The binder covers a mostly helical face of a bacterial RiboL-PSP-HEPN domain-containing protein, where a stretch of aliphatic and aromatic side chains lies beside a loop and a cluster of charges. Everything that follows, structures and binding outcomes alike, is computed rather than measured.

The target sequence is MKVRSLDELENIISREYSWRRKELTNIKNLTLSSRSHIKTTLLKSSLTLLYSHWEGFVKKASIAYCEYLNFQGLCYQDLTQNFHVCALINEFQGQYPPRNFKSSFGIVTGKSLRLSEKLKIDSERYIDTQSNLNSEVLKELTQKLGISYSAYELKENLIDERFLGLRNAISHGEYRCIEEEDFIDLYEEITSLIETFKNQISNSAILKEYLADNKPAV

The starting design, a 90-residue minibinder, is GETPEEKAARRKRMRQIITIAQAFLLYNFFQIRRSGGGGLTKAEKKEKALELKEEYRDELTDYLKEKFGDPEDVEELVDEEFDPNDEVLQ

This is the structural model for those sequences.
Amino acid sequence: MKVRSLDELENIISREYSWRRKELTNIKNLTLSSRSHIKTTLLKSSLTLLYSHWEGFVKKASIAYCEYLNFQGLCYQDLTQNFHVCALINEFQGQYPPRNFKSSFGIVTGKSLRLSEKLKIDSERYIDTQSNLNSEVLKELTQKLGISYSAYELKENLIDERFLGLRNAISHGEYRCIEEEDFIDLYEEITSLIETFKNQISNSAILKEYLADNKPAV
Amino acid sequence: GETPEEKAARRKRMRQIITIAQAFLLYNFFQIRRSGGGGLTKAEKKEKALELKEEYRDELTDYLKEKFGDPEDVEELVDEEFDPNDEVLQ
Repeated sequence: MKVRSLDELENIISREYSWRRKELTNIKNLTLSSRSHIKTTLLKSSLTLLYSHWEGFVKKASIAYCEYLNFQGLCYQDLTQNFHVCALINEFQGQYPPRNFKSSFGIVTGKSLRLSEKLKIDSERYIDTQSNLNSEVLKELTQKLGISYSAYELKENLIDERFLGLRNAISHGEYRCIEEEDFIDLYEEITSLIETFKNQISNSAILKEYLADNKPAV
Repeated sequence: GETPEEKAARRKRMRQIITIAQAFLLYNFFQIRRSGGGGLTKAEKKEKALELKEEYRDELTDYLKEKFGDPEDVEELVDEEFDPNDEVLQ
């Protein structure tokens, strides 16, 4: 996927958001207008689709952002700290790095510091929603992208206990009754989070929040 | 005897080393978060991450003192520059 410009990034994100919101609106309206046992089935289907678009949008928007950054001709030394992890991941090529400081640091100081090299993100490897986009996975993702997690801090129980708890039960074939009111509340909350994430990616690209702030020249 | 230019070059090299140490620490925070499928609670992951941060800070400081001398300047620079951006500690 080539994302060469801010316009191309905005187009990809807008297109991904639009078709997913259209599907969610359609199945919500069908579910809310249904009755009896059909509504019970549609509530489960709607929750499953809601999760699919939660994970799917966050993953696609994140990958598009990484591909955009890959085309901007950026050097690691000019980037925020989170992207220095990319340099290490590339350096180790998926090998298991030592965890203790002395072993890890001896290896790295014996190799050239790569911060003068151009950013290269393997977006499909770097962006991993783990088929379970809970608050911890989301937090790691925002850290990897250099965007703030603060919008999600008060939503962790919503994401982990209410949303993913129901999704996991349904995905494992467990019998679960979903109340319409609970679905409506989840729908509104999760679609709001999807839009928040969309806006964060767009704003980060527009404001160049990937560049290191206020690092002194030395 | 050290000139201002020599001090600036020494601190620049130390900043590069601190940057690498922070990247390693952040990578390990990601690994701690991922290995949580191995039975660690959120609080246990946070405690493990705090312990690792302190270990890295202490060993980084010792390494810089041994390599560059001037232990008070090293501690000042580490206090100023070693600030890993990691929300796992929140």

Each step modifies the baseline, meaning the best design so far. Substitutions always refer to the binder.

We begin with I20L in helix 1, where the isoleucine rests against target V108 and L113. The variant's predicted grip neither tightens nor loosens. Leucine keeps those partners and reaches target L115, while binder R33 slips off target E136 and E140. Either isomer seems to suit this greasy patch, and the baseline stays.

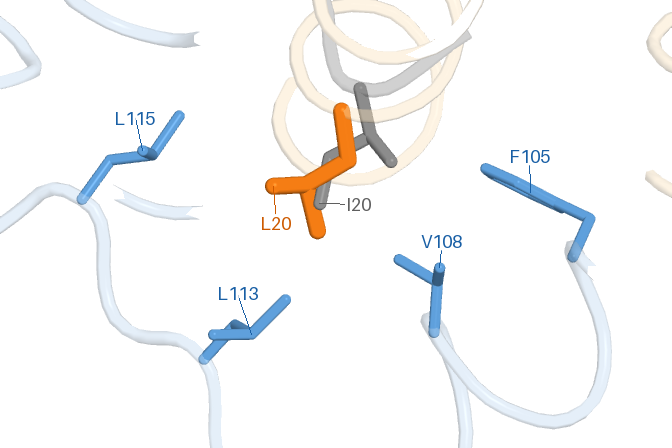
I20L beside target F105, V108, L113 and L115, with the old side chain gray, the new one orange and target residues blue. Here and below, any dashes link polar atoms that lie close in one sampled model; only those that persist from model to model count as bonds in the text.

A23P replaces a helix 1 alanine nestled against target H84 and L88. Think of it as a predicted downgrade to binding. The variant has no reliable placement on the target, probably because proline, lacking an amide hydrogen, disrupts the helix. Alanine stays.

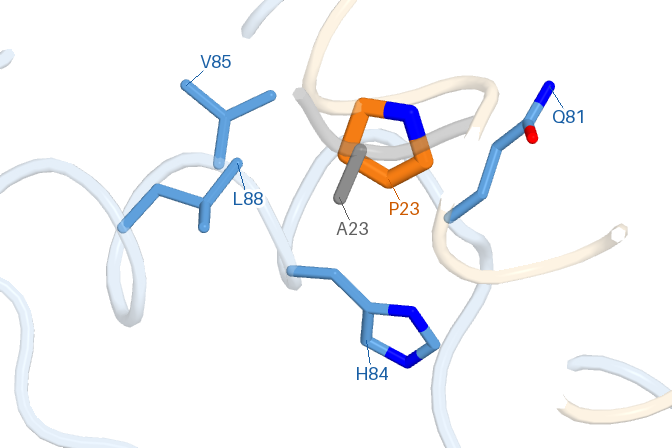
A23P with target Q81, H84, V85 and L88.

I20L+Y27R+L52H changes the isoleucine again, along with a helix 1 tyrosine lying against target V85, I89 and P97 and a helix 2 leucine that grazes target R99. Against the baseline, its modelled binding is judged far worse, and it is dropped. No dependable arrangement emerges. Since I20L was tolerated alone, suspicion falls on the other two, especially the charge placed on a hydrophobic surface.

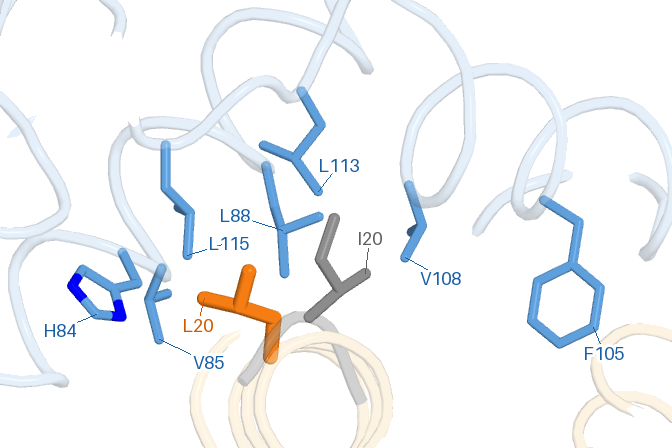
I20L with target H84, V85, L88, F105, V108, L113 and L115.

R33I removes a helix 1 arginine that lies along target E136 and E140 and hydrogen-bonds to target Q143. The variant is expected to gain affinity, and becomes the baseline. Isoleucine keeps only E136, while binder L26, L52 and E87 pick up target N82, R99 and Q143, respectively. The benefit may come from this wider settling, as the local contacts don't explain it.

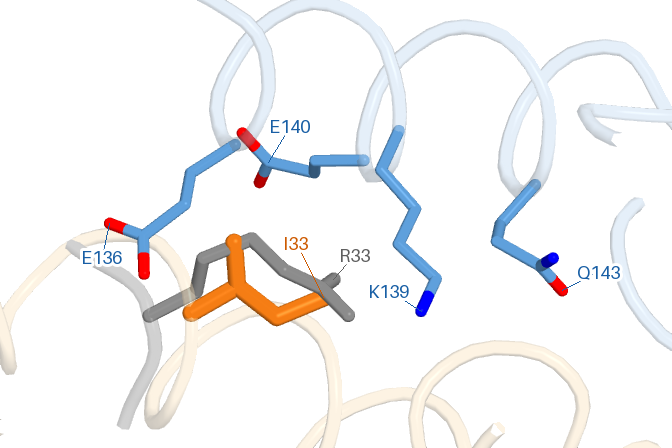
R33I with target E136, K139, E140 and Q143.

L52P+E55W+E87N alters binder L52, now against target R99; binder E55, which skims target N100 and F101; and binder E87, a loop residue hydrogen-bonded to target K139, Q143 and Y149. Assuming the binder acquires all three, the complex is predicted to be far less stable, so none is kept. The variant cannot be placed with confidence. Proline within helix 2 is a plausible cause, though nothing isolates it.

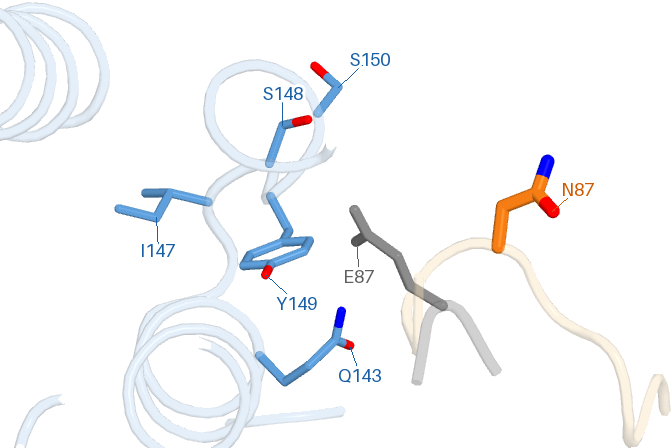
E87N, with the variant laid onto the earlier design's pose, near target Q143, I147, S148, Y149 and S150.

I33D replaces the isoleucine touching target E136. Predicted affinity falls relative to the baseline. Aspartate finds no steady partner, and binder F24 shifts from target F92 and V108 toward F101. A carboxylate is probably unwelcome beside target E136 and E140, and isoleucine remains.

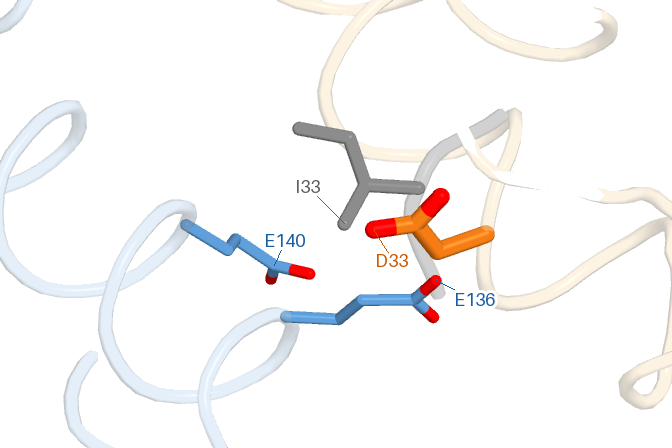
I33D with target E136 and E140.

L60F enlarges a helix 2 leucine that leans on target F101. The modelled grip loosens sharply, and leucine is retained. With no trustworthy structure to inspect, I can only suggest that the rigid ring crowds the space between the binder's helices and the target.

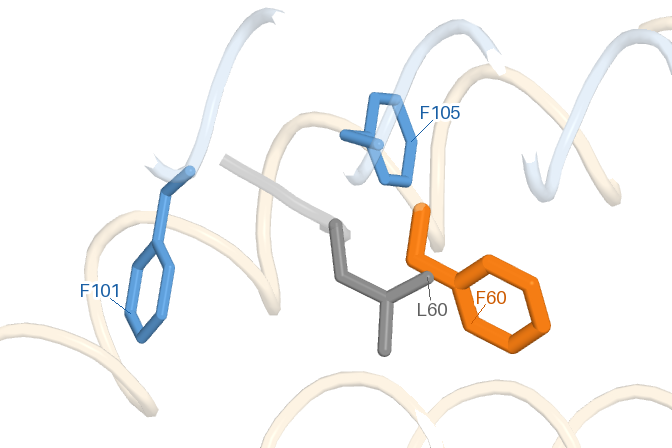
L60F with target F101 and F105.

A23L returns to the alanine against target H84 and L88. This amounts to a large predicted downgrade, again without a credible bound structure. Leucine is comfortable in helices, so the likely trouble is bulk where helix 1 approaches the target closely. The baseline is unchanged.

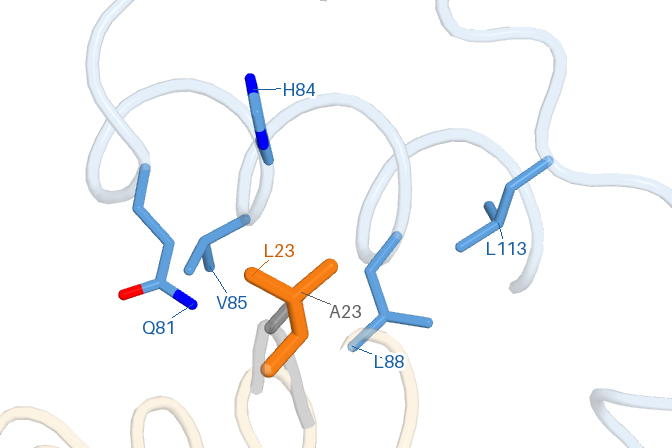
A23L with target Q81, H84, V85, L88 and L113.

F24L trims a helix 1 ring surrounded by target L88, F92, P97, S104 and V108. Its computed binding is judged better than the baseline's, and it is carried forward. Leucine gives up F92 and P97 but gains F105, while binder Y27 now reaches target L88 and F92 and hydrogen-bonds to the backbone of target Q95. The smaller side chain seems to let the tyrosine seat more fully.

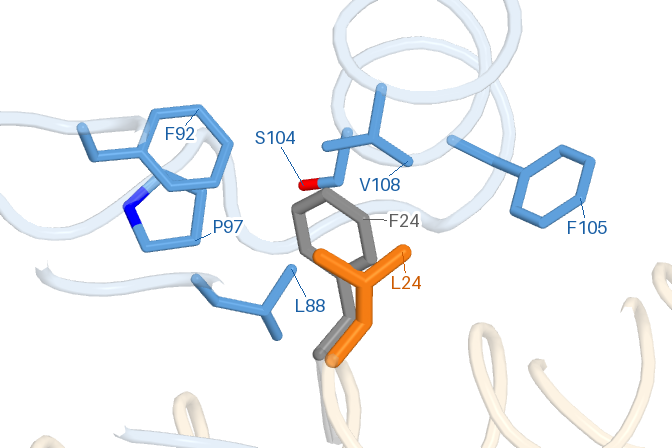
F24L with target L88, F92, P97, S104, F105 and V108.

I17L swaps isomers at a helix 1 position touching target F105. The variant should gain affinity according to the prediction, and takes over as baseline. Leucine keeps F105, binder A21 joins it there, and binder Y56 hydrogen-bonds to target S104, although binder Y27 loses target F92. Moving the branch away from the backbone may favor the helix and ease its fit.

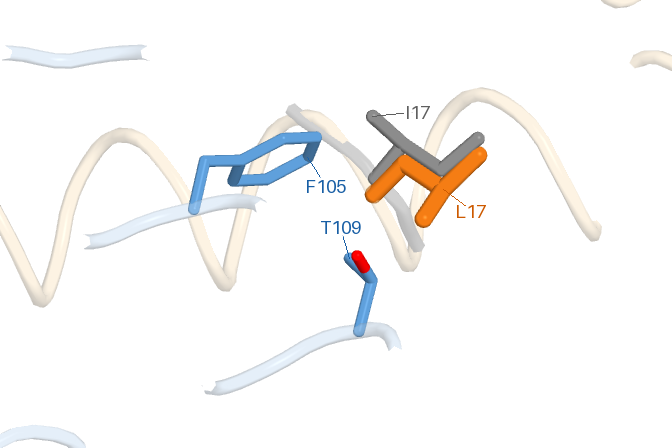
I17L with target F105 and T109.

T19S+I33R+V88L changes a helix 1 threonine against target H84 and L115, the isoleucine now against target K139, E140 and Q143, and a loop valine touching target K139 and Q143. With these, the complex is predicted to be more stable, and all three are kept. Binder S19 hydrogen-bonds to target H84, while binder R33 and the backbone of binder L88 both bond to target Q143. These polar links may help, but the credit cannot be divided. Arginine returns where its removal was earlier favored, so context may matter here.

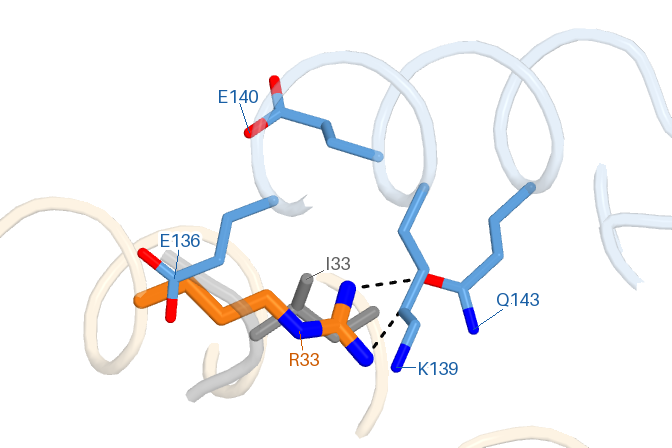
I33R with target E136, K139, E140 and Q143.

Q31F+Y56F+L88I involves binder Q31, which touches target Y96 and hydrogen-bonds to target R99; binder Y56, which touches target F101 and bonds to the R99 backbone; and binder L88, whose backbone bonds to target Q143. Predicted affinity falls steeply, and the set is discarded. Binder F31 spreads over target Q95, Y96 and P97, F56 keeps its ring contact and I88 its backbone bond. Both hydrogen bonds to R99 vanish, however, and helix 1 loses hydrophobic contacts. Added nonpolar surface apparently cannot make up for that.

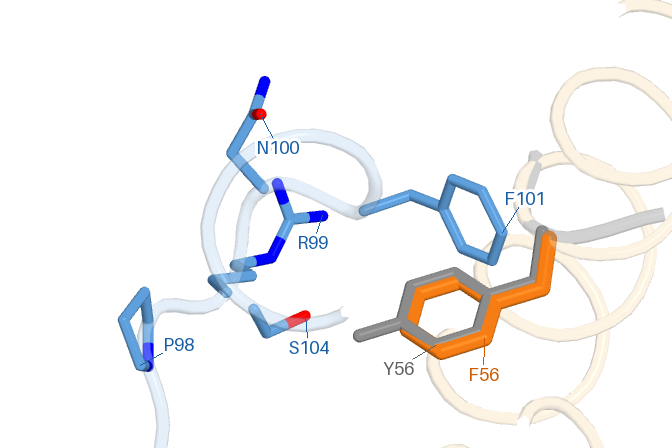
Y56F with target P98, R99, N100, F101 and S104.

Y27Q replaces the tyrosine now wedged among target V85, L88, I89, F92, Y96 and P97 and bonded to the Q95 backbone. The predicted grip loosens, so tyrosine stays. Glutamine holds only Y96 and P97. It presumably lacks the broad ring needed to cover the hydrophobic residues while reaching the loop's backbone.

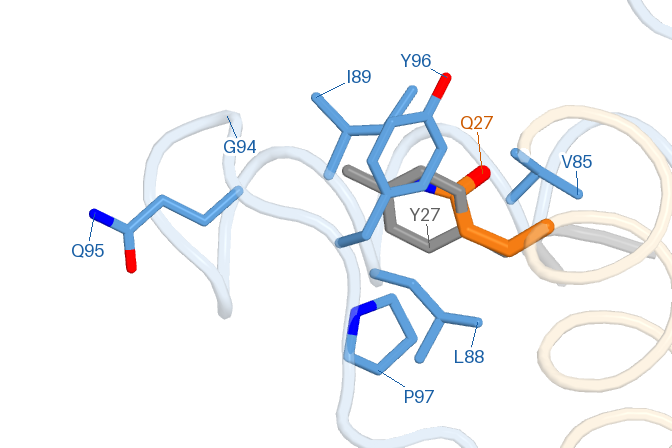
Y27Q with target V85, L88, I89, G94, Q95, Y96 and P97.

I20L+Q22K changes the isoleucine, now against target F105 and V108, and a helix 1 glutamine hydrogen-bonded to target Q81. Think of the pair as a predicted upgrade, and our new baseline. Binder L20 trades F105 for L115, K22 keeps the bond to Q81, and binder L60 gains target F105. I20L alone was neutral, but in an earlier background, so the gain could belong to either substitution or both.

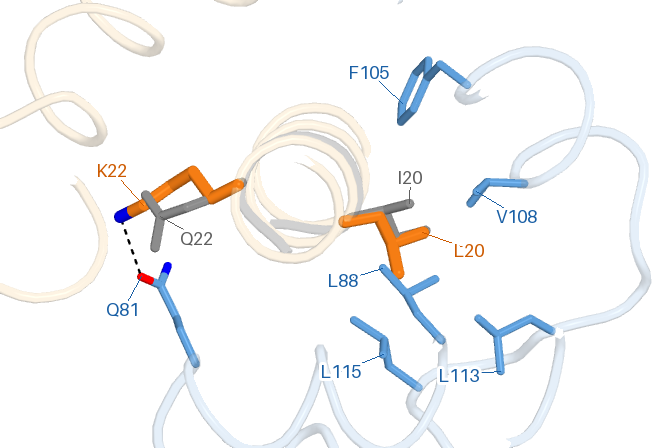
I20L+Q22K with target Q81, L88, F105, V108, L113 and L115.

K42N+L60P acts on helix 2, where the lysine bonds to target S135, touches E136 and forms salt bridges with E156 and D160, and the leucine meets target F101 and F105. Modelled binding is judged far worse, and the baseline holds. Asparagine only brushes E136, and proline keeps just F101. Lost charge pairing and a distorted helix could each contribute.

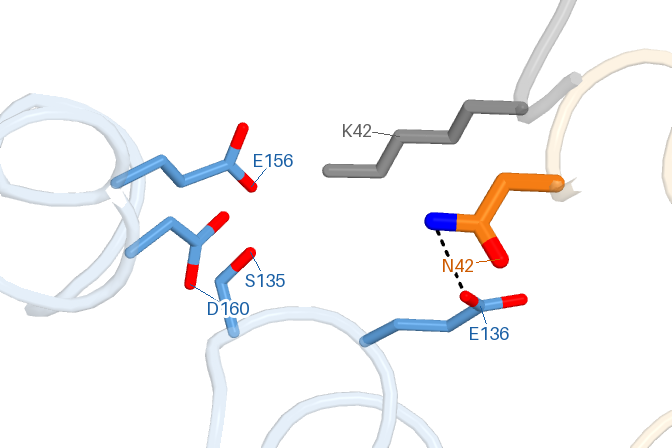
K42N with target S135, E136, E156 and D160.

R34L+Q90E replaces a helix 1 arginine salt-bridged to target D128 and E140, and the terminal glutamine, whose backbone bonds to target Q143. The variant is expected to lose much affinity and is set aside. Leucine lies against target E136, V137 and E140 but cannot pair with their acidic groups, and binder E90 hardly reaches the target. The missing salt bridges are my main suspect, though neither change is tested alone.

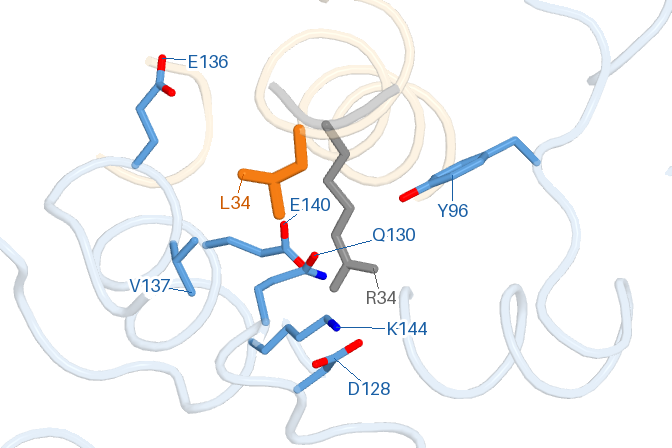
R34L with target Y96, D128, Q130, E136, V137, E140 and K144.

Q31E puts a charge on the helix 1 glutamine that touches target Y96 and hydrogen-bonds to target R99. With it, the complex is predicted to be about as stable as before, and glutamine is retained. Glutamate keeps Y96 and forms a salt bridge with R99, while hydrogen bonds shuffle in the binder's tail. The bridge may simply be worth no more than the bond it replaces.

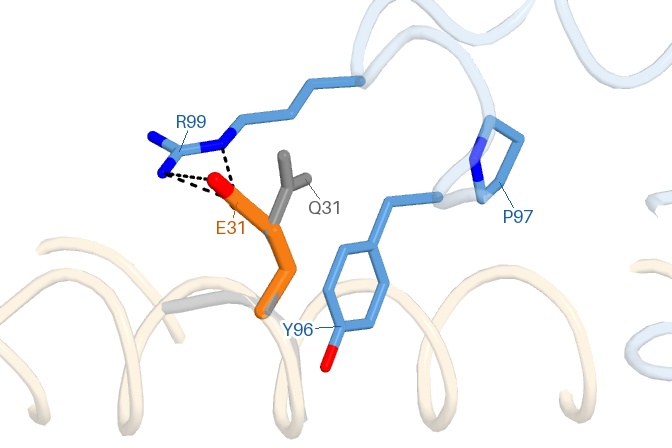
Q31E with target Y96, P97 and R99.

The best design overall is the one reached with I20L+Q22K. It differs from the start by I17L+T19S+I20L+Q22K+F24L+V88L and is predicted to bind far better, with a confidently modelled interface.

Its sequence is GETPEEKAARRKRMRQLISLAKALLLYNFFQIRRSGGGGLTKAEKKEKALELKEEYRDELTDYLKEKFGDPEDVEELVDEEFDPNDELLQ

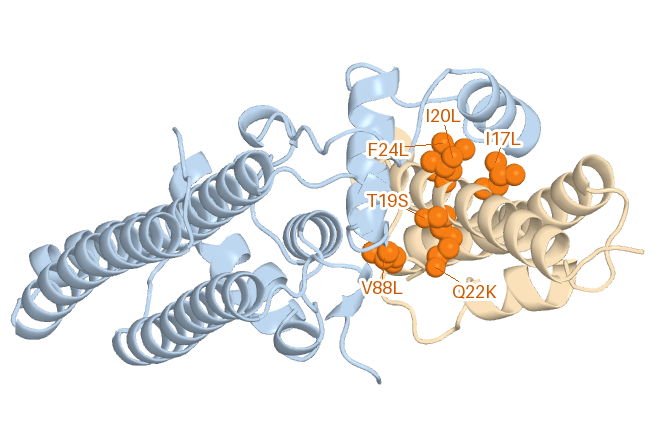
The final complex, with the target pale blue, the binder pale orange and side chains that differ from the start as orange spheres.

For this target, the predictions favor a closely fitted hydrophobic helix 1. Binder positions 17, 20 and 24 do well with leucine against the patch around target F105 and V108. Position 23 needs to stay small beside target H84 and L88, and position 27 prefers tyrosine spanning the hydrophobic surface and the Q95 loop. From helix 2, leucine at 60 suits target F101 and F105.

Around that core, with less certainty because the evidence comes largely from combined substitutions, they favor positive charges at binder 34 and 42 facing target D128, E140, E156 and D160, and hydrogen-bonding side chains at binder 31 and 56 facing target R99. Binder 33 accepts isoleucine or arginine. They disfavor an acid at 33, extra bulk at 23 or 60, proline within the helices, and giving up the ring at 27.